# Nanobody swaps against a DUF1330 domain-containing protein

The target is a DUF1330 domain-containing protein from Gammaproteobacteria.

Target sequence: MSKAYVLANVRVKDPARYKSSYQDHVGALVQKYHGTFLVRGGTKTDMENSFPYDRLIVIEFPSRQHAEDWYNDHDYQQLVTNAAPFIERTLVIIDGFTG

Starting nanobody, numbered sequentially along its chain: QVQLQESGGGLVQAGGSLRLSCAASGSKRRILYMGWYRQAPGKEREFVAGIFSKGFTLYADSVKGRFTISRDNAKNTVYLQMNSLKPEDTAVYYCAVEVELRDGTPASDDGYKPYWGQGTQVTVSS

Structure prediction before any mutation:
């Protein structure tokens, strides 16, 4: 199976509440589905135009199914609901290049 | 650098119980999360149970009601009480911990690193 990637672009409106509601817990759920953070809010330099928000996350999963199972995990979805007032976010699952 | 020492594995009859322990040492920072994973031969490693420093727990559906995770924060030790064991629970059980790399820093690219133990064998005979 080819790898898949989650790309998320996040604006954090309330850093303390985001940390306690989501950030402190999400790592364990990514690990549950064999995901690996490749980028987790690292400093970015905008070379041409900008993403809508400042924070970028890239997570690698062993397959699209692993990424989808992670996203649909009921504990994960509760984290998303709890954090919703404190962030703005776009998130996509992307198939990896195999060539 | 965190070192993990797992113990408590062994051979047990179906329906029996075992208690796994994992002690973490060498961490300069708060251990945010401690968890148990398992891998049977020819299968992908799977999540079993996890516990956060504030006591929140997660369980895989396959073990809910039979396994109980707990931790002693003073000893940086996590325990997995495994009751009503089934042959399907046979696997190498691994301890994993996640340390908080930067206090209060939600956007740090230094923010998270998992550490893994060497594993302990649990064998459940029918």

Every structure and binding outcome described here is computed, not measured.

## Candidate 1: Y to P at position 112

The starting nanobody is the first template, the running best against which a candidate is judged. Its Y112, in CDR3, rests against target G27 and F37 and hydrogen-bonds to Q31.

The modelled interface deteriorates, and the template stays. No reliable binding geometry emerges. Proline lacks tyrosine's aromatic surface and hydroxyl and restricts the backbone, any of which could matter.

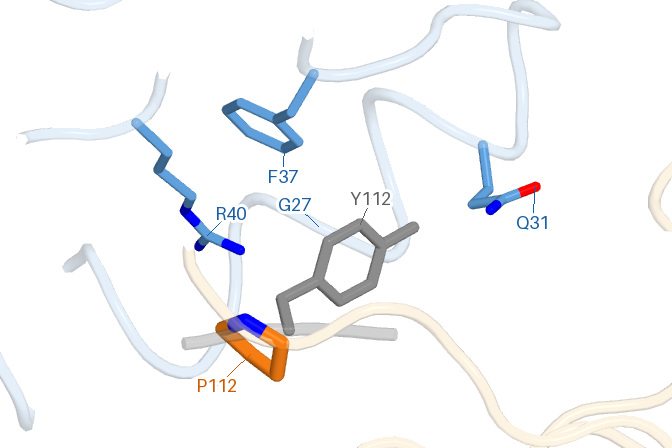
Y to P at position 112 near target G27, Q31, F37 and R40, with the old side chain gray, the new one orange and target residues blue. These views use one predicted model apiece and draw its polar contacts as dashes; a bond that most other predictions lack is treated as absent in the text.

## Candidate 2: K to D at position 54, D to E at position 109

Neither binder K54 in CDR2 nor D109 in CDR3 has a consistent partner on the target.

This pair is predicted to boost binding and becomes the template. Binder D54 hydrogen-bonds to target H25, while E109 finds no lasting contact. A carboxylate suits a histidine's NH group, making D54 the likelier contributor, though neither swap is tested alone.

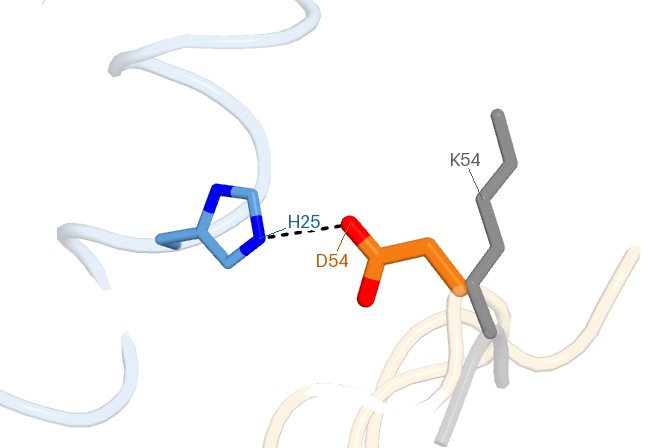
K to D at position 54, beside target H25.

## Candidate 3: R to Y at position 30, F to Y at position 52

In this template, R30 of CDR1 makes no stable target contact. F52 of CDR2 lies against target H25 and A28.

The combination is computed to be highly unfavorable and is dropped. The nanobody can no longer be placed with confidence. Position 52 is the stronger suspect because it sits in the interface, but this candidate cannot separate the swaps.

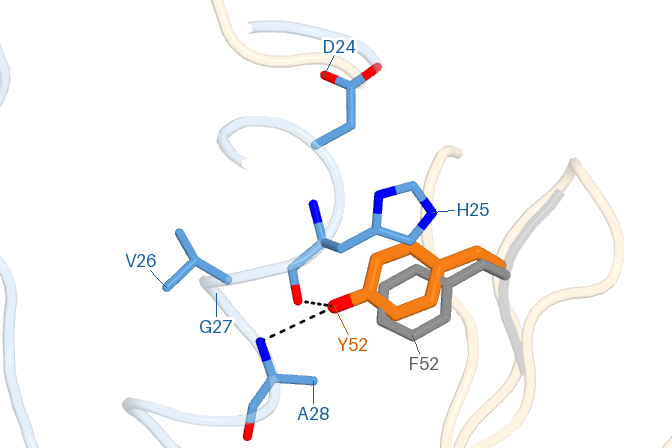
F to Y at position 52, with target residues D24 through A28.

## Candidate 4: F to I at position 56

The ring of binder F56, in CDR2, leans on target H25.

With isoleucine, the modelled interface improves, and I56 is carried forward. It touches the same histidine, so the contacts do not explain the gain. A smaller hydrophobic group may simply fit more easily.

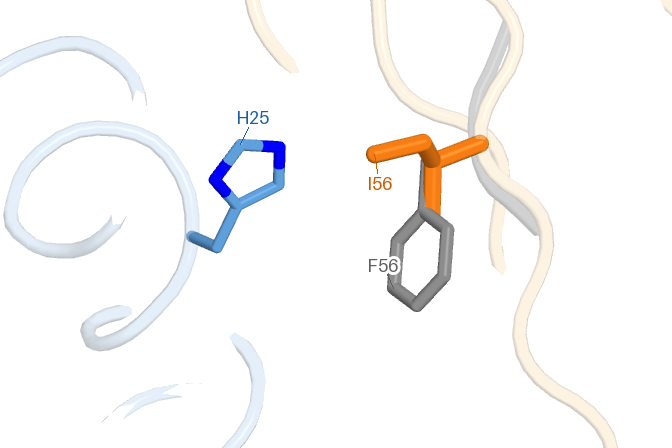
F to I at position 56, next to target H25.

## Candidate 5: P to F at position 114

Binder P114, in CDR3, only grazes target Q31.

The swap is predicted to boost binding greatly, making this the new template. F114 spreads over target G27, A28 and Q31. Glycine and alanine leave a helix surface exposed, and a broad ring probably covers it better than proline does.

The pose also shifts. Binder R30 gains a salt bridge to target D24, Y112 now meets Q23 and hydrogen-bonds to D24, and I56 leaves H25. Some of the benefit may come from this rearrangement.

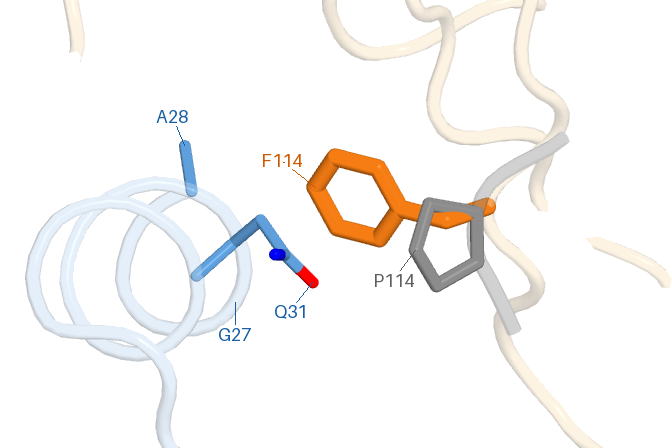
P to F at position 114, with target G27, A28 and Q31.

## Candidate 6: R to Q at position 30, S to V at position 108

Binder R30 pairs with target D24 but also sits near the like charge of K19. S108, in CDR3, has no regular contact.

Predicted binding is essentially unchanged, so the template stays. Q30 disengages, and V108 brushes target G41 and R55. Binder D110 gains a hydrogen bond to target Q23, plus a salt bridge and a backbone hydrogen bond to R40. These may offset the lost pairing, or R30's attraction and repulsion may have nearly cancelled anyway.

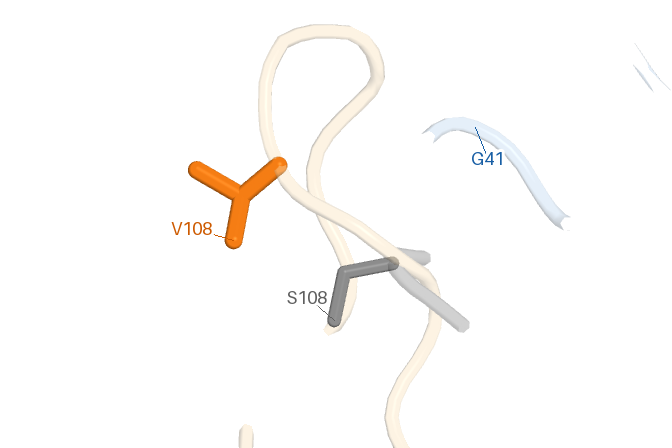
S to V at position 108 near target G41, with the old binder laid onto the new pose.

## Candidate 7: F to Y at position 52

This time the only change is a hydroxyl added to binder F52, the ring against target H25 and A28.

The modelled interface deteriorates sharply, and F52 is kept. Y52 retains both contacts and even hydrogen-bonds to the backbone of H25, so the contacts alone do not account for the loss. The site may be too snug or too nonpolar for the hydroxyl.

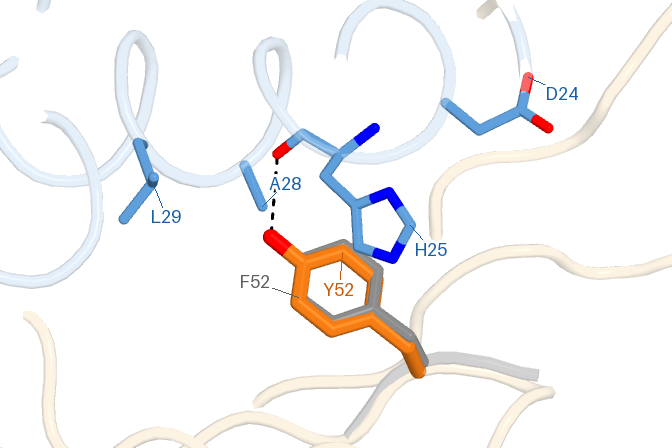
F to Y at position 52, among target D24, H25, A28 and L29.

## Candidate 8: P to N at position 106

Binder P106, in CDR3, makes glancing contact with target Q23.

The swap is computed to be about neutral and is not adopted. N106 has no steady partner, while binder D110 forms the same bonds to target Q23 and R40 as in candidate 6. This stretch of loop seems able to rearrange with little consequence.

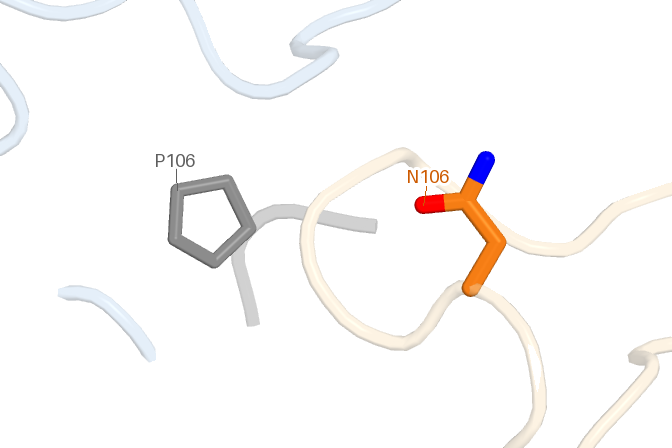
P to N at position 106, with the old binder laid onto the new pose and no target residue close enough to draw.

## Candidate 9: T to D at position 105

Binder T105, also in CDR3, lightly touches target P15 and K19.

The modelled interface holds about level, leaving the template in place. Aspartate could in principle pair with K19, but D105 forms no persistent contact. It probably stays in solvent, where its charge adds little.

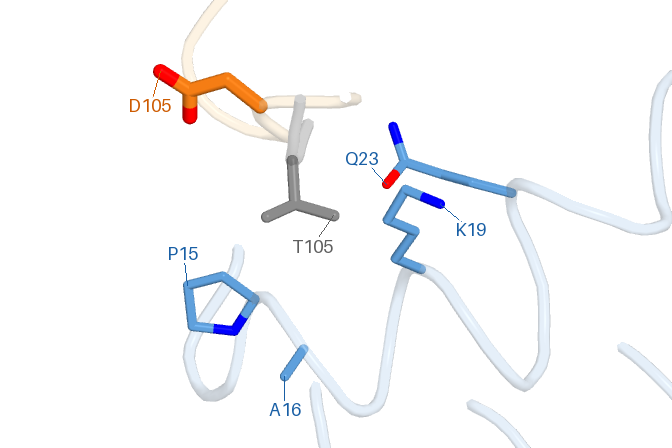
T to D at position 105, near target P15, A16, K19 and Q23.

## Candidate 10: F to L at position 52, P to L at position 106

Binder F52 covers target H25 and A28, while P106 skims Q23.

Together the swaps are predicted to diminish binding severely, and both are discarded. L52 reaches H25 but not A28. The backbone of L106 hydrogen-bonds to target R55, and binder E109 engages Q23 and R40. The lost coverage of A28 is a plausible cause, although the pairing leaves that uncertain.

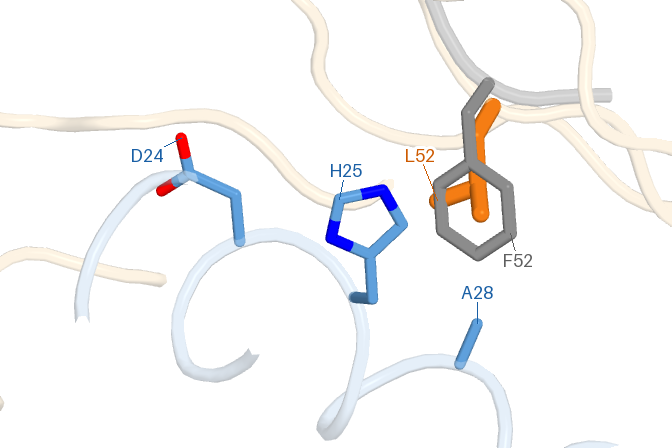
F to L at position 52, with target D24, H25 and A28.

## Candidate 11: R to K at position 30, F to V at position 52

Binder R30 bridges to target D24 near K19, and F52 sits on H25 and A28.

The result is computed to be strongly unfavorable, so the template stands. No dependable pose is found. Lysine preserves the charge at position 30, whereas valine removes much of the bulk at 52, which makes valine the more likely cause.

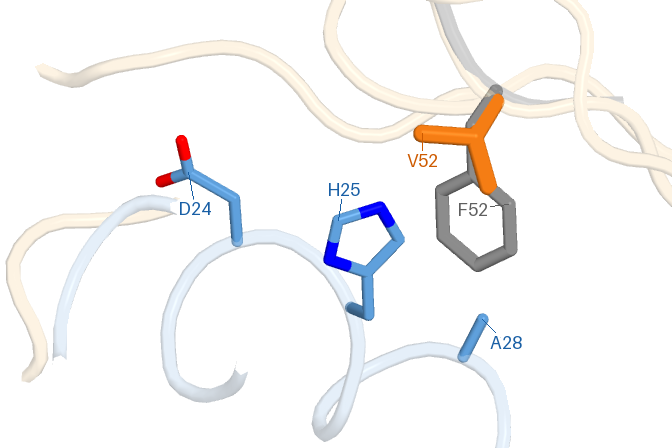
F to V at position 52 near target D24, H25 and A28, with the variant laid onto the earlier design's pose.

## Candidate 12: L to K at position 58

Binder L58, in CDR2, nestles against target L29 and D75.

The modelled interface deteriorates drastically, and L58 stays. The complex has no well-defined arrangement. Although D75 offers an opposite charge, the site probably depends on the hydrophobic contact between the leucines, which lysine would reproduce poorly.

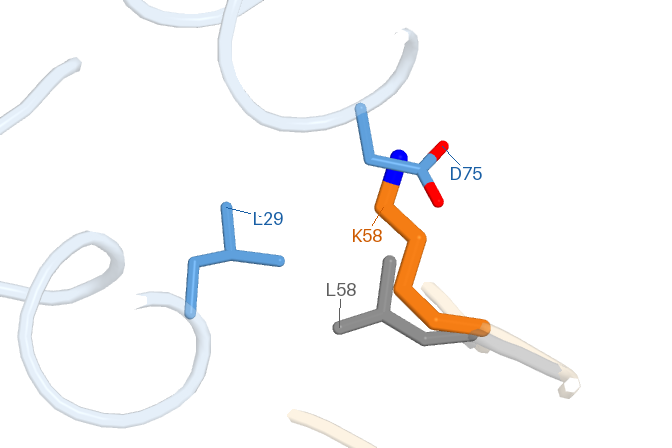
L to K at position 58 near target L29 and D75, with the variant laid onto the earlier design's pose.

## Candidate 13: L to K at position 32

Binder L32, in CDR1, lies against target D24.

Lysine here is predicted to diminish binding greatly and is not kept. K32 maintains the contact and forms a salt bridge with D24, but it also approaches target K19, and binder R30 loses its own bridge to D24. The swap appears to trade one ion pair for another while crowding positive charges together.

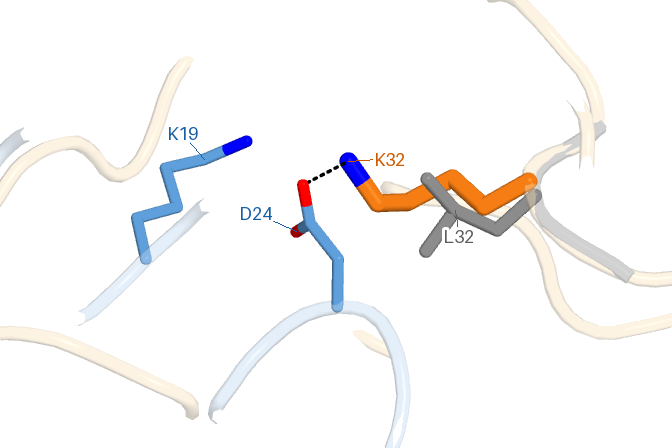
L to K at position 32, with target K19 and D24.

## Candidate 14: R to K at position 30, F to R at position 52

The residues replaced are again binder R30, partner of target D24, and F52, which contacts H25 and A28.

This pair is computed to be very unfavorable, and the template is retained. Its placement on the target is uncertain. A flexible, charged arginine seems ill suited to a site that apparently wants a nonpolar ring, though K30 may also contribute.

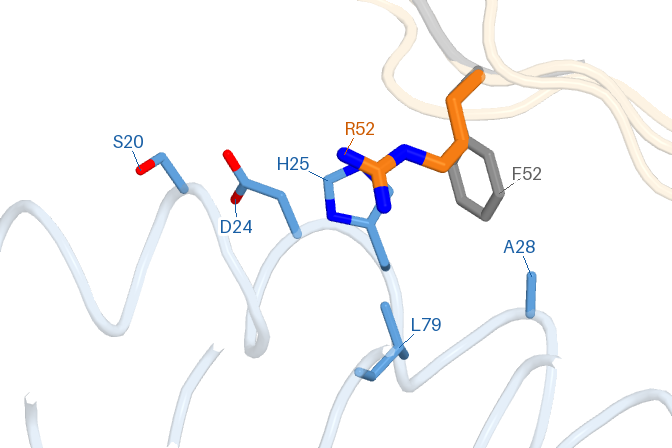
F to R at position 52 near target S20, D24, H25, A28 and L79, with the variant laid onto the earlier design's pose.

## Candidate 15: R to L at position 30, P to W at position 106

Binder R30 lies between the opposite charges of target D24 and K19, and P106 just reaches Q23.

Predicted binding hardly moves, and neither swap is carried forward. L30 has no lasting contact. W106 settles against target V12, P15, Y18 and R55, with a backbone hydrogen bond to R55. This new patch may compensate for the lost salt bridge, or both may matter little.

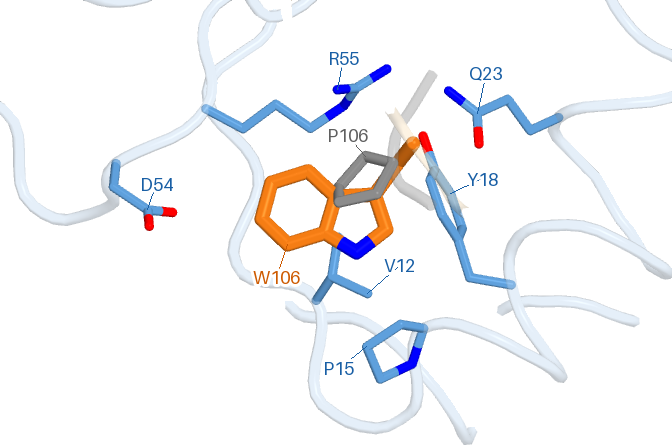
P to W at position 106, with the target's V12, P15, Y18, Q23, D54 and R55.

## Candidate 16: Y to R at position 112, F to R at position 114

Binder Y112 contacts target Q23 and R40 and hydrogen-bonds to D24. F114 covers G27, A28 and Q31.

With these arginines the modelled interface deteriorates steeply, so both rings stay. R112 hydrogen-bonds to the D24 backbone but lies near the like charge of target R40, and R114 only hydrogen-bonds to Q31.

Elsewhere, binder L32 and E100 move off target D24, E44 trades a hydrogen bond to H66 for one to H34, and I56 returns to H25. Lost aromatic packing and added repulsion probably outweigh the new bonds, though each swap's share is unknown.

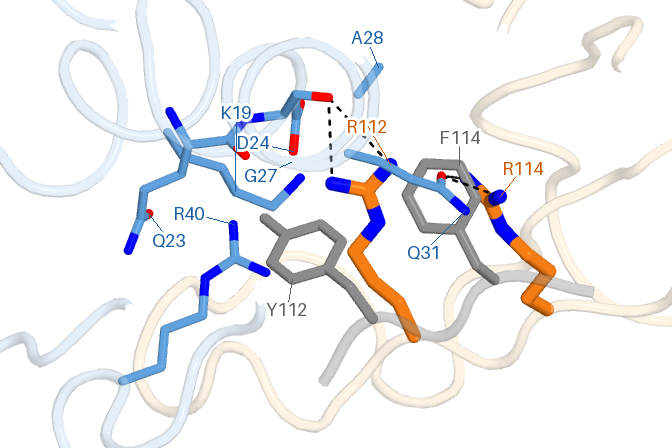
Y to R at position 112 and F to R at position 114, with target K19, Q23, D24, G27, A28, Q31 and R40.

## Candidate 17: T to Q at position 105

Binder T105 sits at the fringe of target P15 and K19.

The swap is computed to make little difference, and the template remains. Q105 merely brushes K19. Binder I56, P106 and E109 gain contacts with target H25, P15 and R40, respectively, while Y112 loses Q23. As with aspartate, position 105 seems too peripheral to matter much.

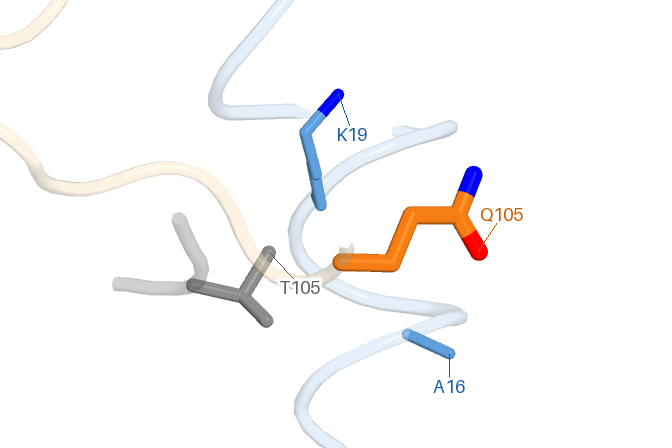
T to Q at position 105 near target A16 and K19, with the old binder laid onto the new pose.

## Candidate 18: F to L at position 52

Leucine now replaces binder F52, against target H25 and A28, with no accompanying swap.

It is predicted to diminish binding sharply and is set aside. No credible docking arrangement emerges. L52 alone could therefore account for the outcome of candidate 10. Together with the tyrosine result, this suggests that the site needs both phenylalanine's shape and its nonpolar character.

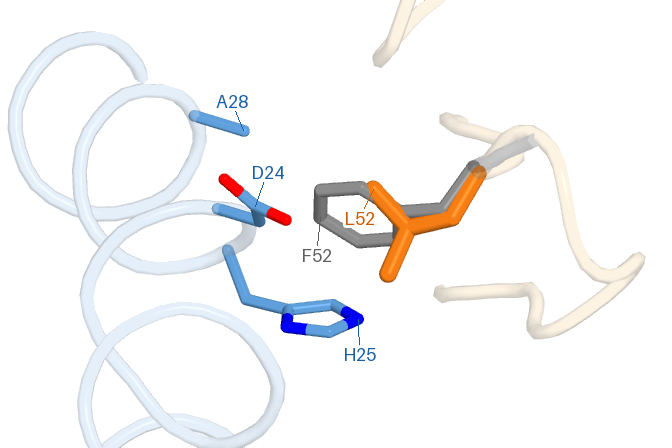
F to L at position 52 near target D24, H25 and A28, with the variant laid onto the earlier design's pose.

## The final template

Candidate 5 is the best overall, with a confidently modelled interface and far better predicted binding than the start. It carries K to D at position 54, F to I at position 56, D to E at position 109 and P to F at position 114.

Final sequence: QVQLQESGGGLVQAGGSLRLSCAASGSKRRILYMGWYRQAPGKEREFVAGIFSDGITLYADSVKGRFTISRDNAKNTVYLQMNSLKPEDTAVYYCAVEVELRDGTPASEDGYKFYWGQGTQVTVSS

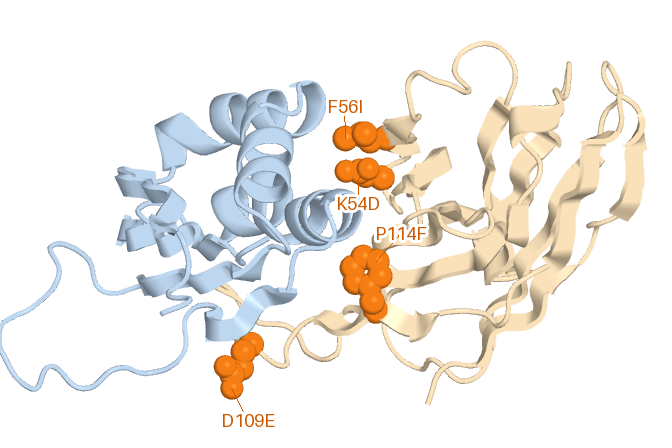
The whole final complex, with the target pale blue, the binder pale orange and the side chains that differ from the start as orange spheres.

## What this target wants

The predictions favor nonpolar coverage of the target's helical surface from D24 to Q31. On the binder, that means phenylalanine at 52 against H25 and A28, phenylalanine at 114 over G27, A28 and Q31, leucine at 58 beside L29 and leucine at 32 against D24. They also favor keeping tyrosine at 112 and, more tentatively, aspartate at 54 to bond with H25. Isoleucine is preferred over phenylalanine at 56, although it has no steady contact in the final pose.

Binder Y33, E44, R45, F47, E100, A107 and W116 also contact the target but are untested. Positions 30, 105, 106 and 108 appear more tolerant, though 30 and 108 are only changed in pairs.

The predictions argue against replacing F52, even with tyrosine or leucine, and against proline at 112, lysine at 32 or 58, and arginines at 112 and 114 together. In these models, a new hydrogen bond or salt bridge does not make up for disturbing a well-fitted nonpolar side chain.